User: The target is a bacterial MerR-family transcriptional regulator: MKVKIGELAKMTGCQVVTIRYYEKEGLLKRPERTERNYRLYGEEDMARLRFIRHCRQHGMSLDEIRTLLVYSDHPTGSCEWINALIRKHIEAVEQQIRDLEHLKAHLESLYHTCDGSREGGCGILKSLIDGGNCLYCQARQRRAGQEHP

The starting design is an 87-residue minibinder: QSLEDFLYEDFKDDLLSFLRFARDYANGRGDDDDDEDDRAEIRAFADAFLRLIRSLPGDSEEDDLRQAFRAYRRFELDGDFFDFLLQ

Predicted starting complex, target first:
């Protein structure tokens, strides 16, 4: 079954402009044409487009994707460069995780600053709204200042 | 965003290529073998996207490119952003 670019866009959740851009960049194969010169796309084109979008969602550049597609079409040589590519993106995700871990630790510190009781939870919320007016947080700040000028 | 900042250096050439593509269509230099309706849709997007880019704060060229990259990536991954731009 072959479809025009508008239907391909709907079926893949991709915009017409994006499909044409990928075609211009050589990531999609040149499509067949109708007698009226409309582009026609089949199941192979749809699968390729879905693969490209999946890679883009994972933060791969068009050059990286192009290299993957060439290798997939004509597997030759070592795939060590693919391992290096994946490692690079893992490192990026690891940095995001570290940033979130720092945020979590900050929130945990704020949560424990006011006291561990159930009423302390209300004090934490009030402290966040009022800019640190919790008496427990103020007392802890005074002791911290006295211990280390 | 930290991930976008990391990706920007790898995506800068993609962004510049996409901007050239958009500018060609906005200036009427798009692909001649496009269906007229498809060409019009691409041009409408190109005009809207370039208008968005021109509205960026402009503290520096590099800052503008990073903001353009965020818009480009959102557009590529989220079709509803395109509809928003056409308002």
């Amino acid at each position: 079954m072959k479809v025009k670019i508008g239907e391909l866009a709907k079926m893949t959740g991709c915009q017409v402009v994006t499909i044409r851009y990928y075609e211009k960049e050589g990531l999609l194969k040149r499509p067949e044409r109708t007698e009226r010169n409309y582009r026609l796309y089949g199941e192979e084109d749809m699968a390729r487009l879905r693969f490209i979008r999946h890679c883009r969602q994972h933060g791969m550049s068009l050059d990286e994707i192009r290299t993957l597609l060439v290798y997939s079409d004509h597997p030759t040589g070592s795939c060590e460069w693919i391992n290096a590519l994946i490692r690079k993106h893992i490192e990026a995700v690891e940095q995001q995780i570290r940033d979130l871990e720092h945020l979590k630790a900050h929130l945990e510190s704020l949560y424990h600053t006011c006291d561990g009781s159930r009423e302390g939870g209300c004090g934490i919320l009030k402290s966040l709204i009022d800019g640190g007016n919790c008496l427990y947080c103020q007392a802890r700040q005074r002791r911290a200042g006295q211990e280390h000028p | 965003q930290s991930l976008e900042d990391f990706l920007y250096e790898d995506f800068k050439d993609d962004l510049l290529s996409f901007l050239r593509f958009a500018r060609d269509y906005a200036n009427g230099r798009g692909d001649d073998d496009d269906d007229e309706d498809d060409r019009a849709e691409i041009r409408a997007f190109a005009d809207a996207f370039l208008r968005l880019i021109r509205s960026l704060p402009g503290d520096s060229e590099e800052d503008d490119l990073r903001q353009a990259f965020r818009a480009y990536r959102r557009f590529e991954l989220d079709g509803d952003f395109f509809d928003f731009l056409l308002q």

Where do they meet?

Advisor: The binder's first helix runs along the target from Gln96 and Ala92, past the Gly59 loop, to Tyr21. An acidic binder loop faces the target's Arg20, Arg33 and Arg39, while the later helices cover its Gln15, Val17 and Arg56. Nothing here is measured: the structures and all effects on binding are computed predictions.

User: Is the binder weaker or stronger with F75S?

Advisor: Weaker, by prediction. Phe75, in the binder's third helix, rests against the target's Gln15 and Val17. Serine is probably too small and polar to cover that patch, and the variant has no reliable placement.

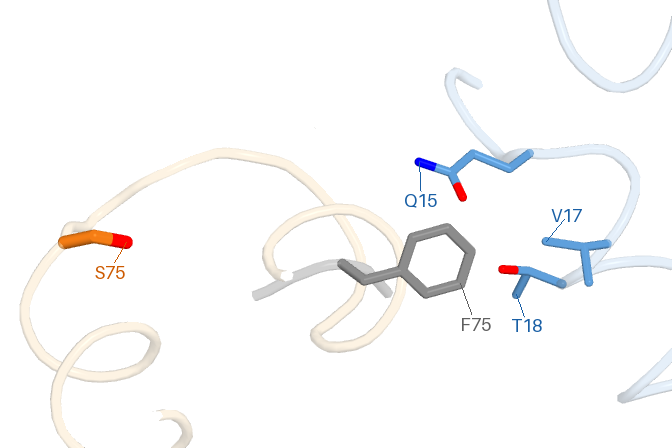
F75S laid onto the earlier pose, with the old side chain gray, the new one orange, and target Gln15, Val17 and Thr18 blue. Dashes in these pictures mark polar contacts in a single prediction; the discussion ignores those that don't recur across predictions.

User: Judge the F75K variant: does binding drop?

Advisor: Yes, predicted binding drops sharply, and the pose is again uncertain. Lysine is longer than serine, but its charged tip likely makes a poor neighbour for target Val17.

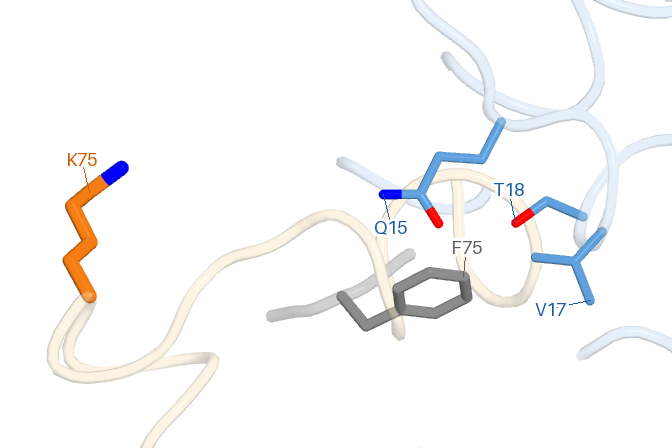
F75K laid onto the earlier pose, beside target Gln15, Val17 and Thr18.

User: Your verdict on F18G: tighter, looser or the same?

Advisor: Far looser, as modelled, with no dependable pose. Binder Phe18 lies against target Tyr21. Glycine removes that aromatic contact and may also destabilize the first helix.

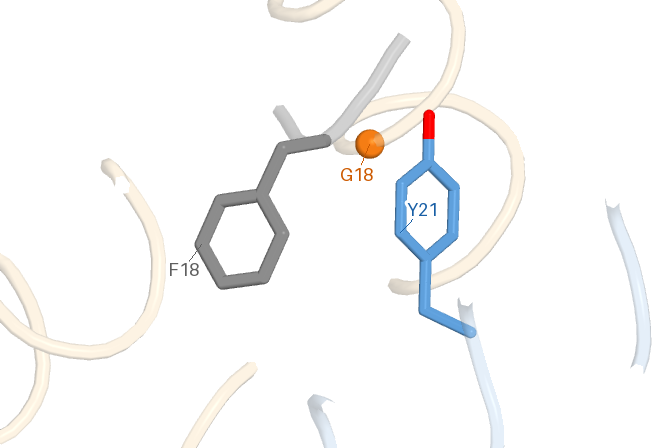
F18G beside target Tyr21.

User: Weaker or stronger with R73F?

Advisor: Much weaker in the prediction. Arg73, in the binder's third helix, hydrogen-bonds to the backbone of target Arg56 and Gln57. Phenylalanine cannot do that, though without a trustworthy pose the cause stays open.

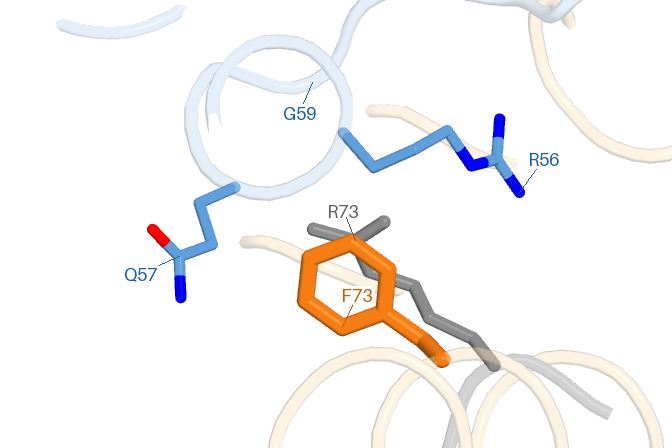
R73F near target Arg56, Gln57 and Gly59.

User: Does binding drop with D10N?

Advisor: No, it is predicted to climb, and D10N is carried forward. This first-helix position trades a salt bridge with target Lys88 for hydrogen bonds to target Glu64 and the Gly59 backbone. A neutral amide plausibly suits the acidic Glu64 better. Elsewhere, binder Leu3, Phe6 and Phe18 gain packing, while binder Arg73 loses its backbone bonds.

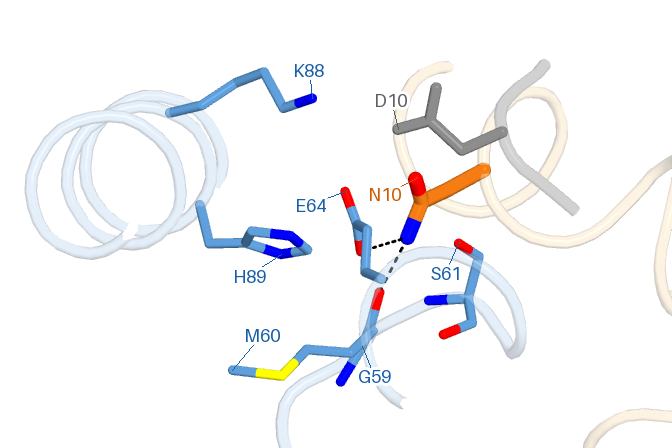
D10N among target Gly59, Met60, Ser61, Glu64, Lys88 and His89.

User: Tighter, looser or the same with Y25W, D33W, D38V and Y72D together?

Advisor: Far looser than the best design so far, by prediction, with no settled pose. Binder Asp33 loses the charge that pairs with target Arg33 and Arg39, and binder Tyr72 the hydroxyl that can bond to target Arg56. Binder Tyr25 and Asp38 only graze the target beforehand. No mutation can be blamed alone.

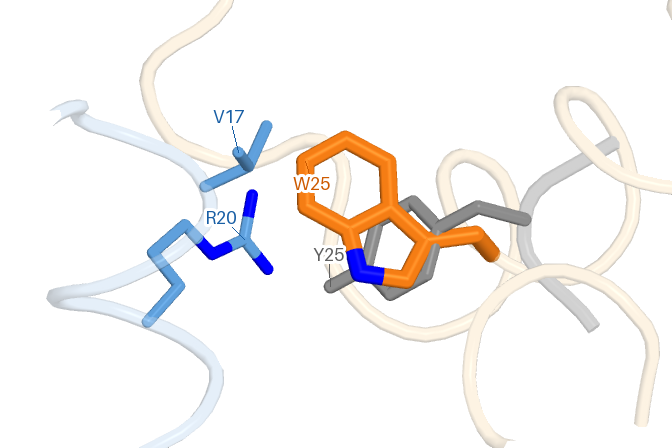
Y25W near target Val17 and Arg20.

User: Is D14Y weaker or stronger?

Advisor: Much weaker, as computed. Asp14, in the binder's first helix, forms a salt bridge with target Arg56 and a hydrogen bond to the backbone of target Leu62. A bulky, neutral ring probably cannot fit that niche, and no convincing pose emerges.

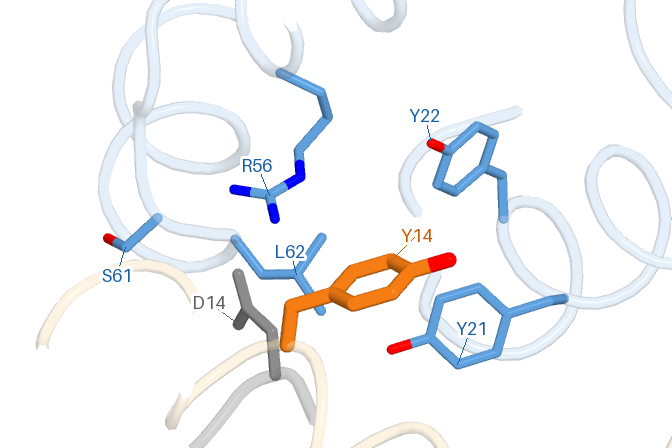
D14Y among target Tyr21, Tyr22, Arg56, Ser61 and Leu62.

User: Judge D14E: does binding fall?

Advisor: Yes, predicted binding falls steeply. Glutamate keeps the bonds to target Arg56 and Leu62, but no longer rests against Ser61, and binder Asn10 loses its bond to target Gly59. These changes seem modest for such a loss; perhaps the extra length strains the fit against the loop.

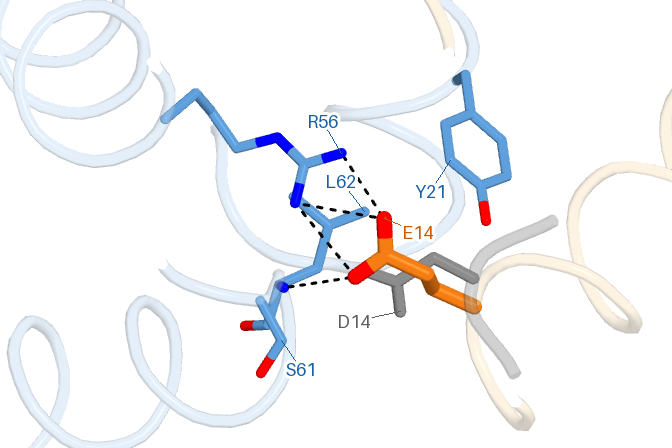
D14E among target Tyr21, Arg56, Ser61 and Leu62.

User: What is the verdict on F11Q?

Advisor: Tighter, as modelled, so F11Q joins D10N. Binder Phe11 leans on target Arg56 and Gly59, whereas glutamine hydrogen-bonds to the backbone of Gly59 and Met60 and nestles against Met60. The exposed backbone of this target loop appears to favor a polar partner.

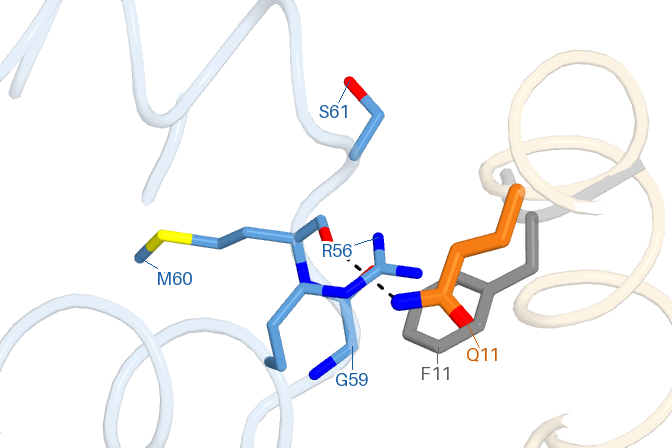
F11Q beside target Arg56, Gly59, Met60 and Ser61.

User: Weaker or stronger with D31E, D34N, Y72V and R73Y?

Advisor: Much weaker is the prediction, and the placement is unresolved. Beforehand, binder Asp31 and Asp34 pair with target Arg20 and Arg39, while binder Tyr72 and Arg73 face target Arg56. Reduced loop charge and lost hydrogen bonding could both matter, but their effects cannot be separated.

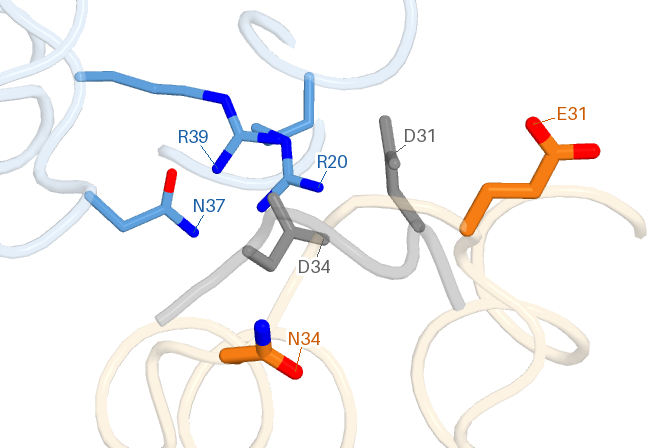
D34N and D31E near target Arg20, Asn37 and Arg39.

User: Does D35E lower binding?

Advisor: No, predicted binding holds about steady, and the mutation is not kept. The longer side chain in the binder's loop retains target Tyr38 and reaches Asn37, but some packing elsewhere slips, including that of binder Gln11 against target Met60.

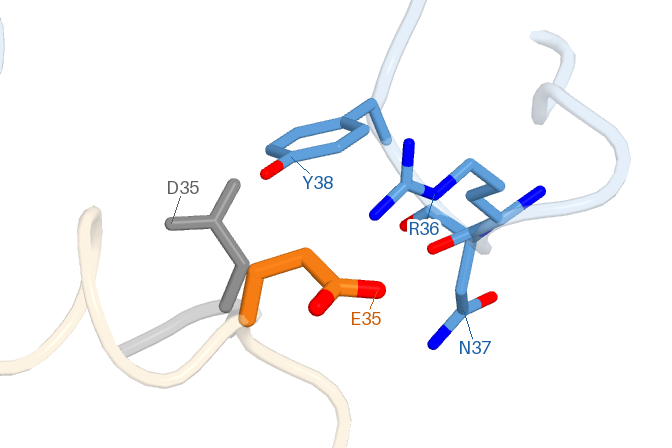
D35E beside target Arg36, Asn37 and Tyr38.

User: Give a verdict on F6Y, L7R, D35G and F75P together.

Advisor: Far looser by prediction, with a shifted pose. Binder Tyr6 adds a hydrogen bond to target His89, and binder Arg7 still meets target Gly59. However, binder Gly35 lets go of target Tyr38, and binder Pro75 of target Gln15 and Val17. Proline in a helix is a suspect, consistent with the other losses at position 75, but it is not tested alone.

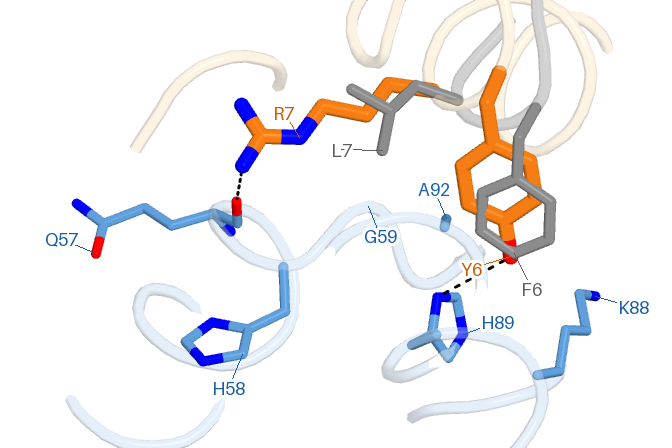
F6Y and L7R near target Gly59, Lys88, His89 and Ala92.

User: Is the binder weaker or stronger with L3Y?

Advisor: Neither, as computed, so the best design so far stands. Near the binder's N-terminus, tyrosine keeps leucine's contacts with target Ala92 and Gln96 and adds Val93. The extra contact brings no clear benefit.

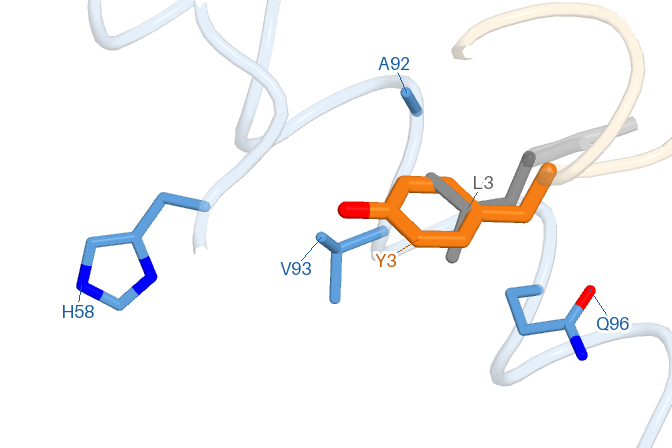
L3Y among target His58, Ala92, Val93 and Gln96.

User: Judge Q11K, D14N, F18M and D34A together: does binding drop?

Advisor: Yes, it is expected to drop heavily, and the binder cannot be placed with confidence. The mutations replace the amide that bonds to the target's Gly59 loop, the ring against its Val17 and Tyr21, and charges facing its Arg56, Arg20 and Arg39. Any of these could contribute.

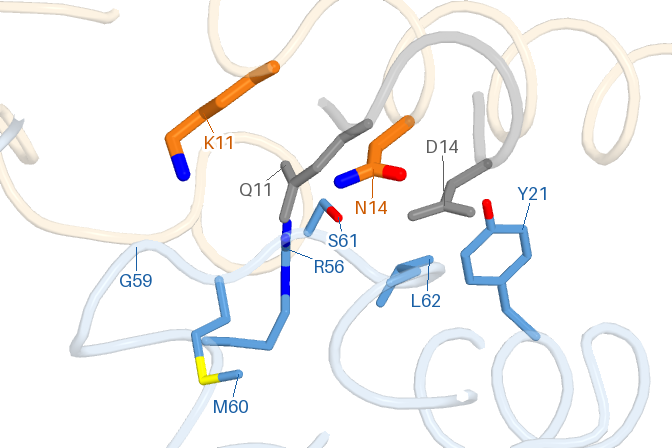
D14N and Q11K near target Tyr21, Arg56, Gly59, Met60 and Leu62.

User: Tighter, looser or the same with F21I?

Advisor: Far looser, in the prediction. Phe21, in the binder's first helix, spans target Arg20, Tyr21 and Lys24, while isoleucine reaches only Tyr21. The broad ring likely covers those long side chains better. Hydrogen bonds to target Met60 and Arg53 also disappear.

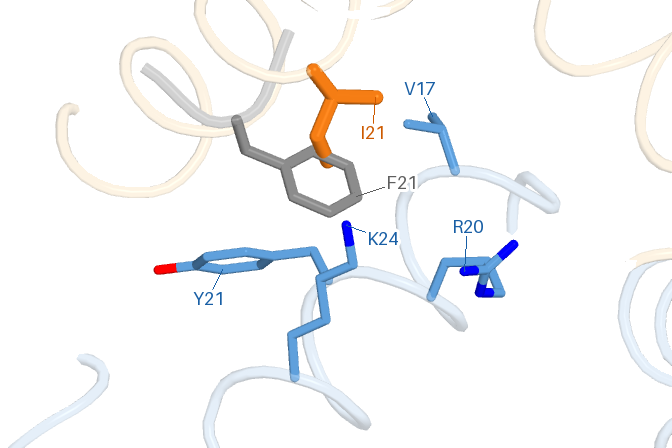
F21I beside target Val17, Arg20, Tyr21 and Lys24.

User: Weaker or stronger with L77T?

Advisor: Neither, as modelled, and it is not kept. Leu77, in the binder's third helix, touches target Arg56 and Gln57, whereas threonine makes no lasting contact. That packing may be dispensable, or offset by new contacts with target Gln95 and Gln15.

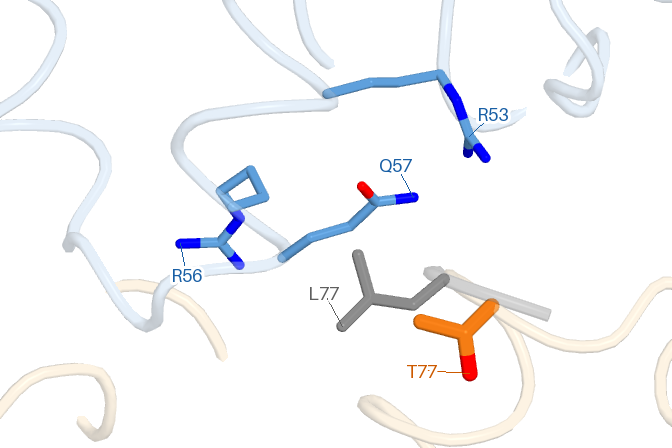
L77T near target Arg53, Arg56 and Gln57.

User: Does binding drop with E41Q?

Advisor: No, predicted binding stays about level, leaving the best design so far unchanged. Both side chains lie against target Val16 from the binder's second helix, so the charge seems unimportant there.

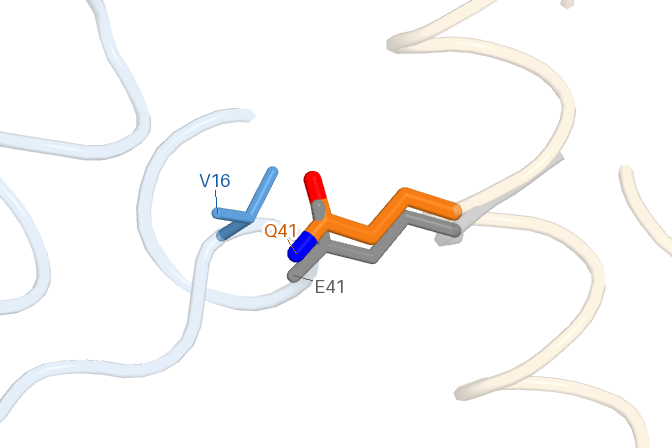
E41Q beside target Val16.

User: Your verdict on L3Y, A22L, D35E and F82Y together?

Advisor: Tighter, by prediction, and all are kept. Binder Tyr3 adds target Val93, and binder Glu35 stays against target Tyr38. Binder Leu22 brushes target Val17, where alanine makes no steady contact, and Tyr82, in the binder's fourth helix, settles against target Gln15, which phenylalanine only skims. L3Y and D35E are each neutral alone, so the gain may come from the other mutations or from the combination.

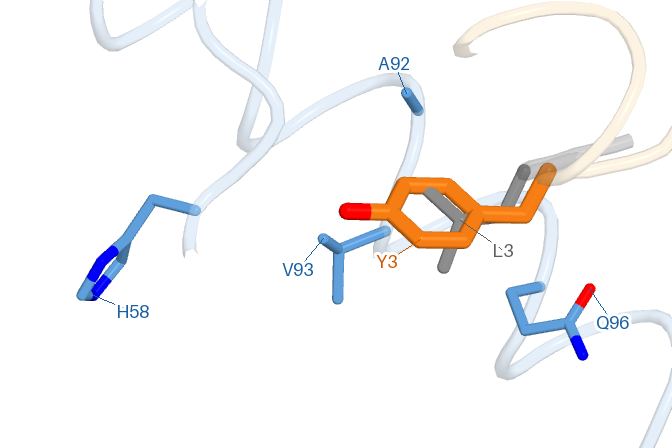
L3Y with target His58, Ala92, Val93 and Gln96.

User: Which design is best overall?

Advisor: The one carrying L3Y, D10N, F11Q, A22L, D35E and F82Y: QSYEDFLYENQKDDLLSFLRFLRDYANGRGDDDDEEDDRAEIRAFADAFLRLIRSLPGDSEEDDLRQAFRAYRRFELDGDFYDFLLQ

It is predicted to bind far better than the start, with a confidently modelled interface.

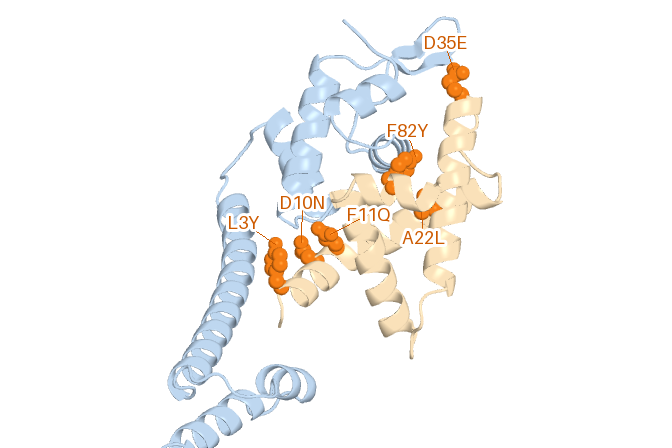
The whole final complex, with the target pale blue, the binder pale orange, and side chains that differ from the start as orange spheres.

User: What does this target want from a binder?

Advisor: The predictions favor neutral amides at binder positions 10 and 11, bonding to the backbone of the target's Gly59 loop. Beside them they favor aspartate at 14, linking target Arg56 and Leu62; even glutamate fares badly. They also favor phenylalanine at binder positions 18, 21 and 75, covering the surface around target Val17 and Tyr21.

Acids at binder positions 31, 33 and 34 complement the target's arginines, and binder Tyr72 bonds to target Arg56, though these are only changed in groups. Binder positions 3, 35, 41 and 77 tolerate the single mutations tried. The predictions argue against replacing those central phenylalanines with smaller or charged residues, enlarging binder Asp14, or putting phenylalanine in place of binder Arg73.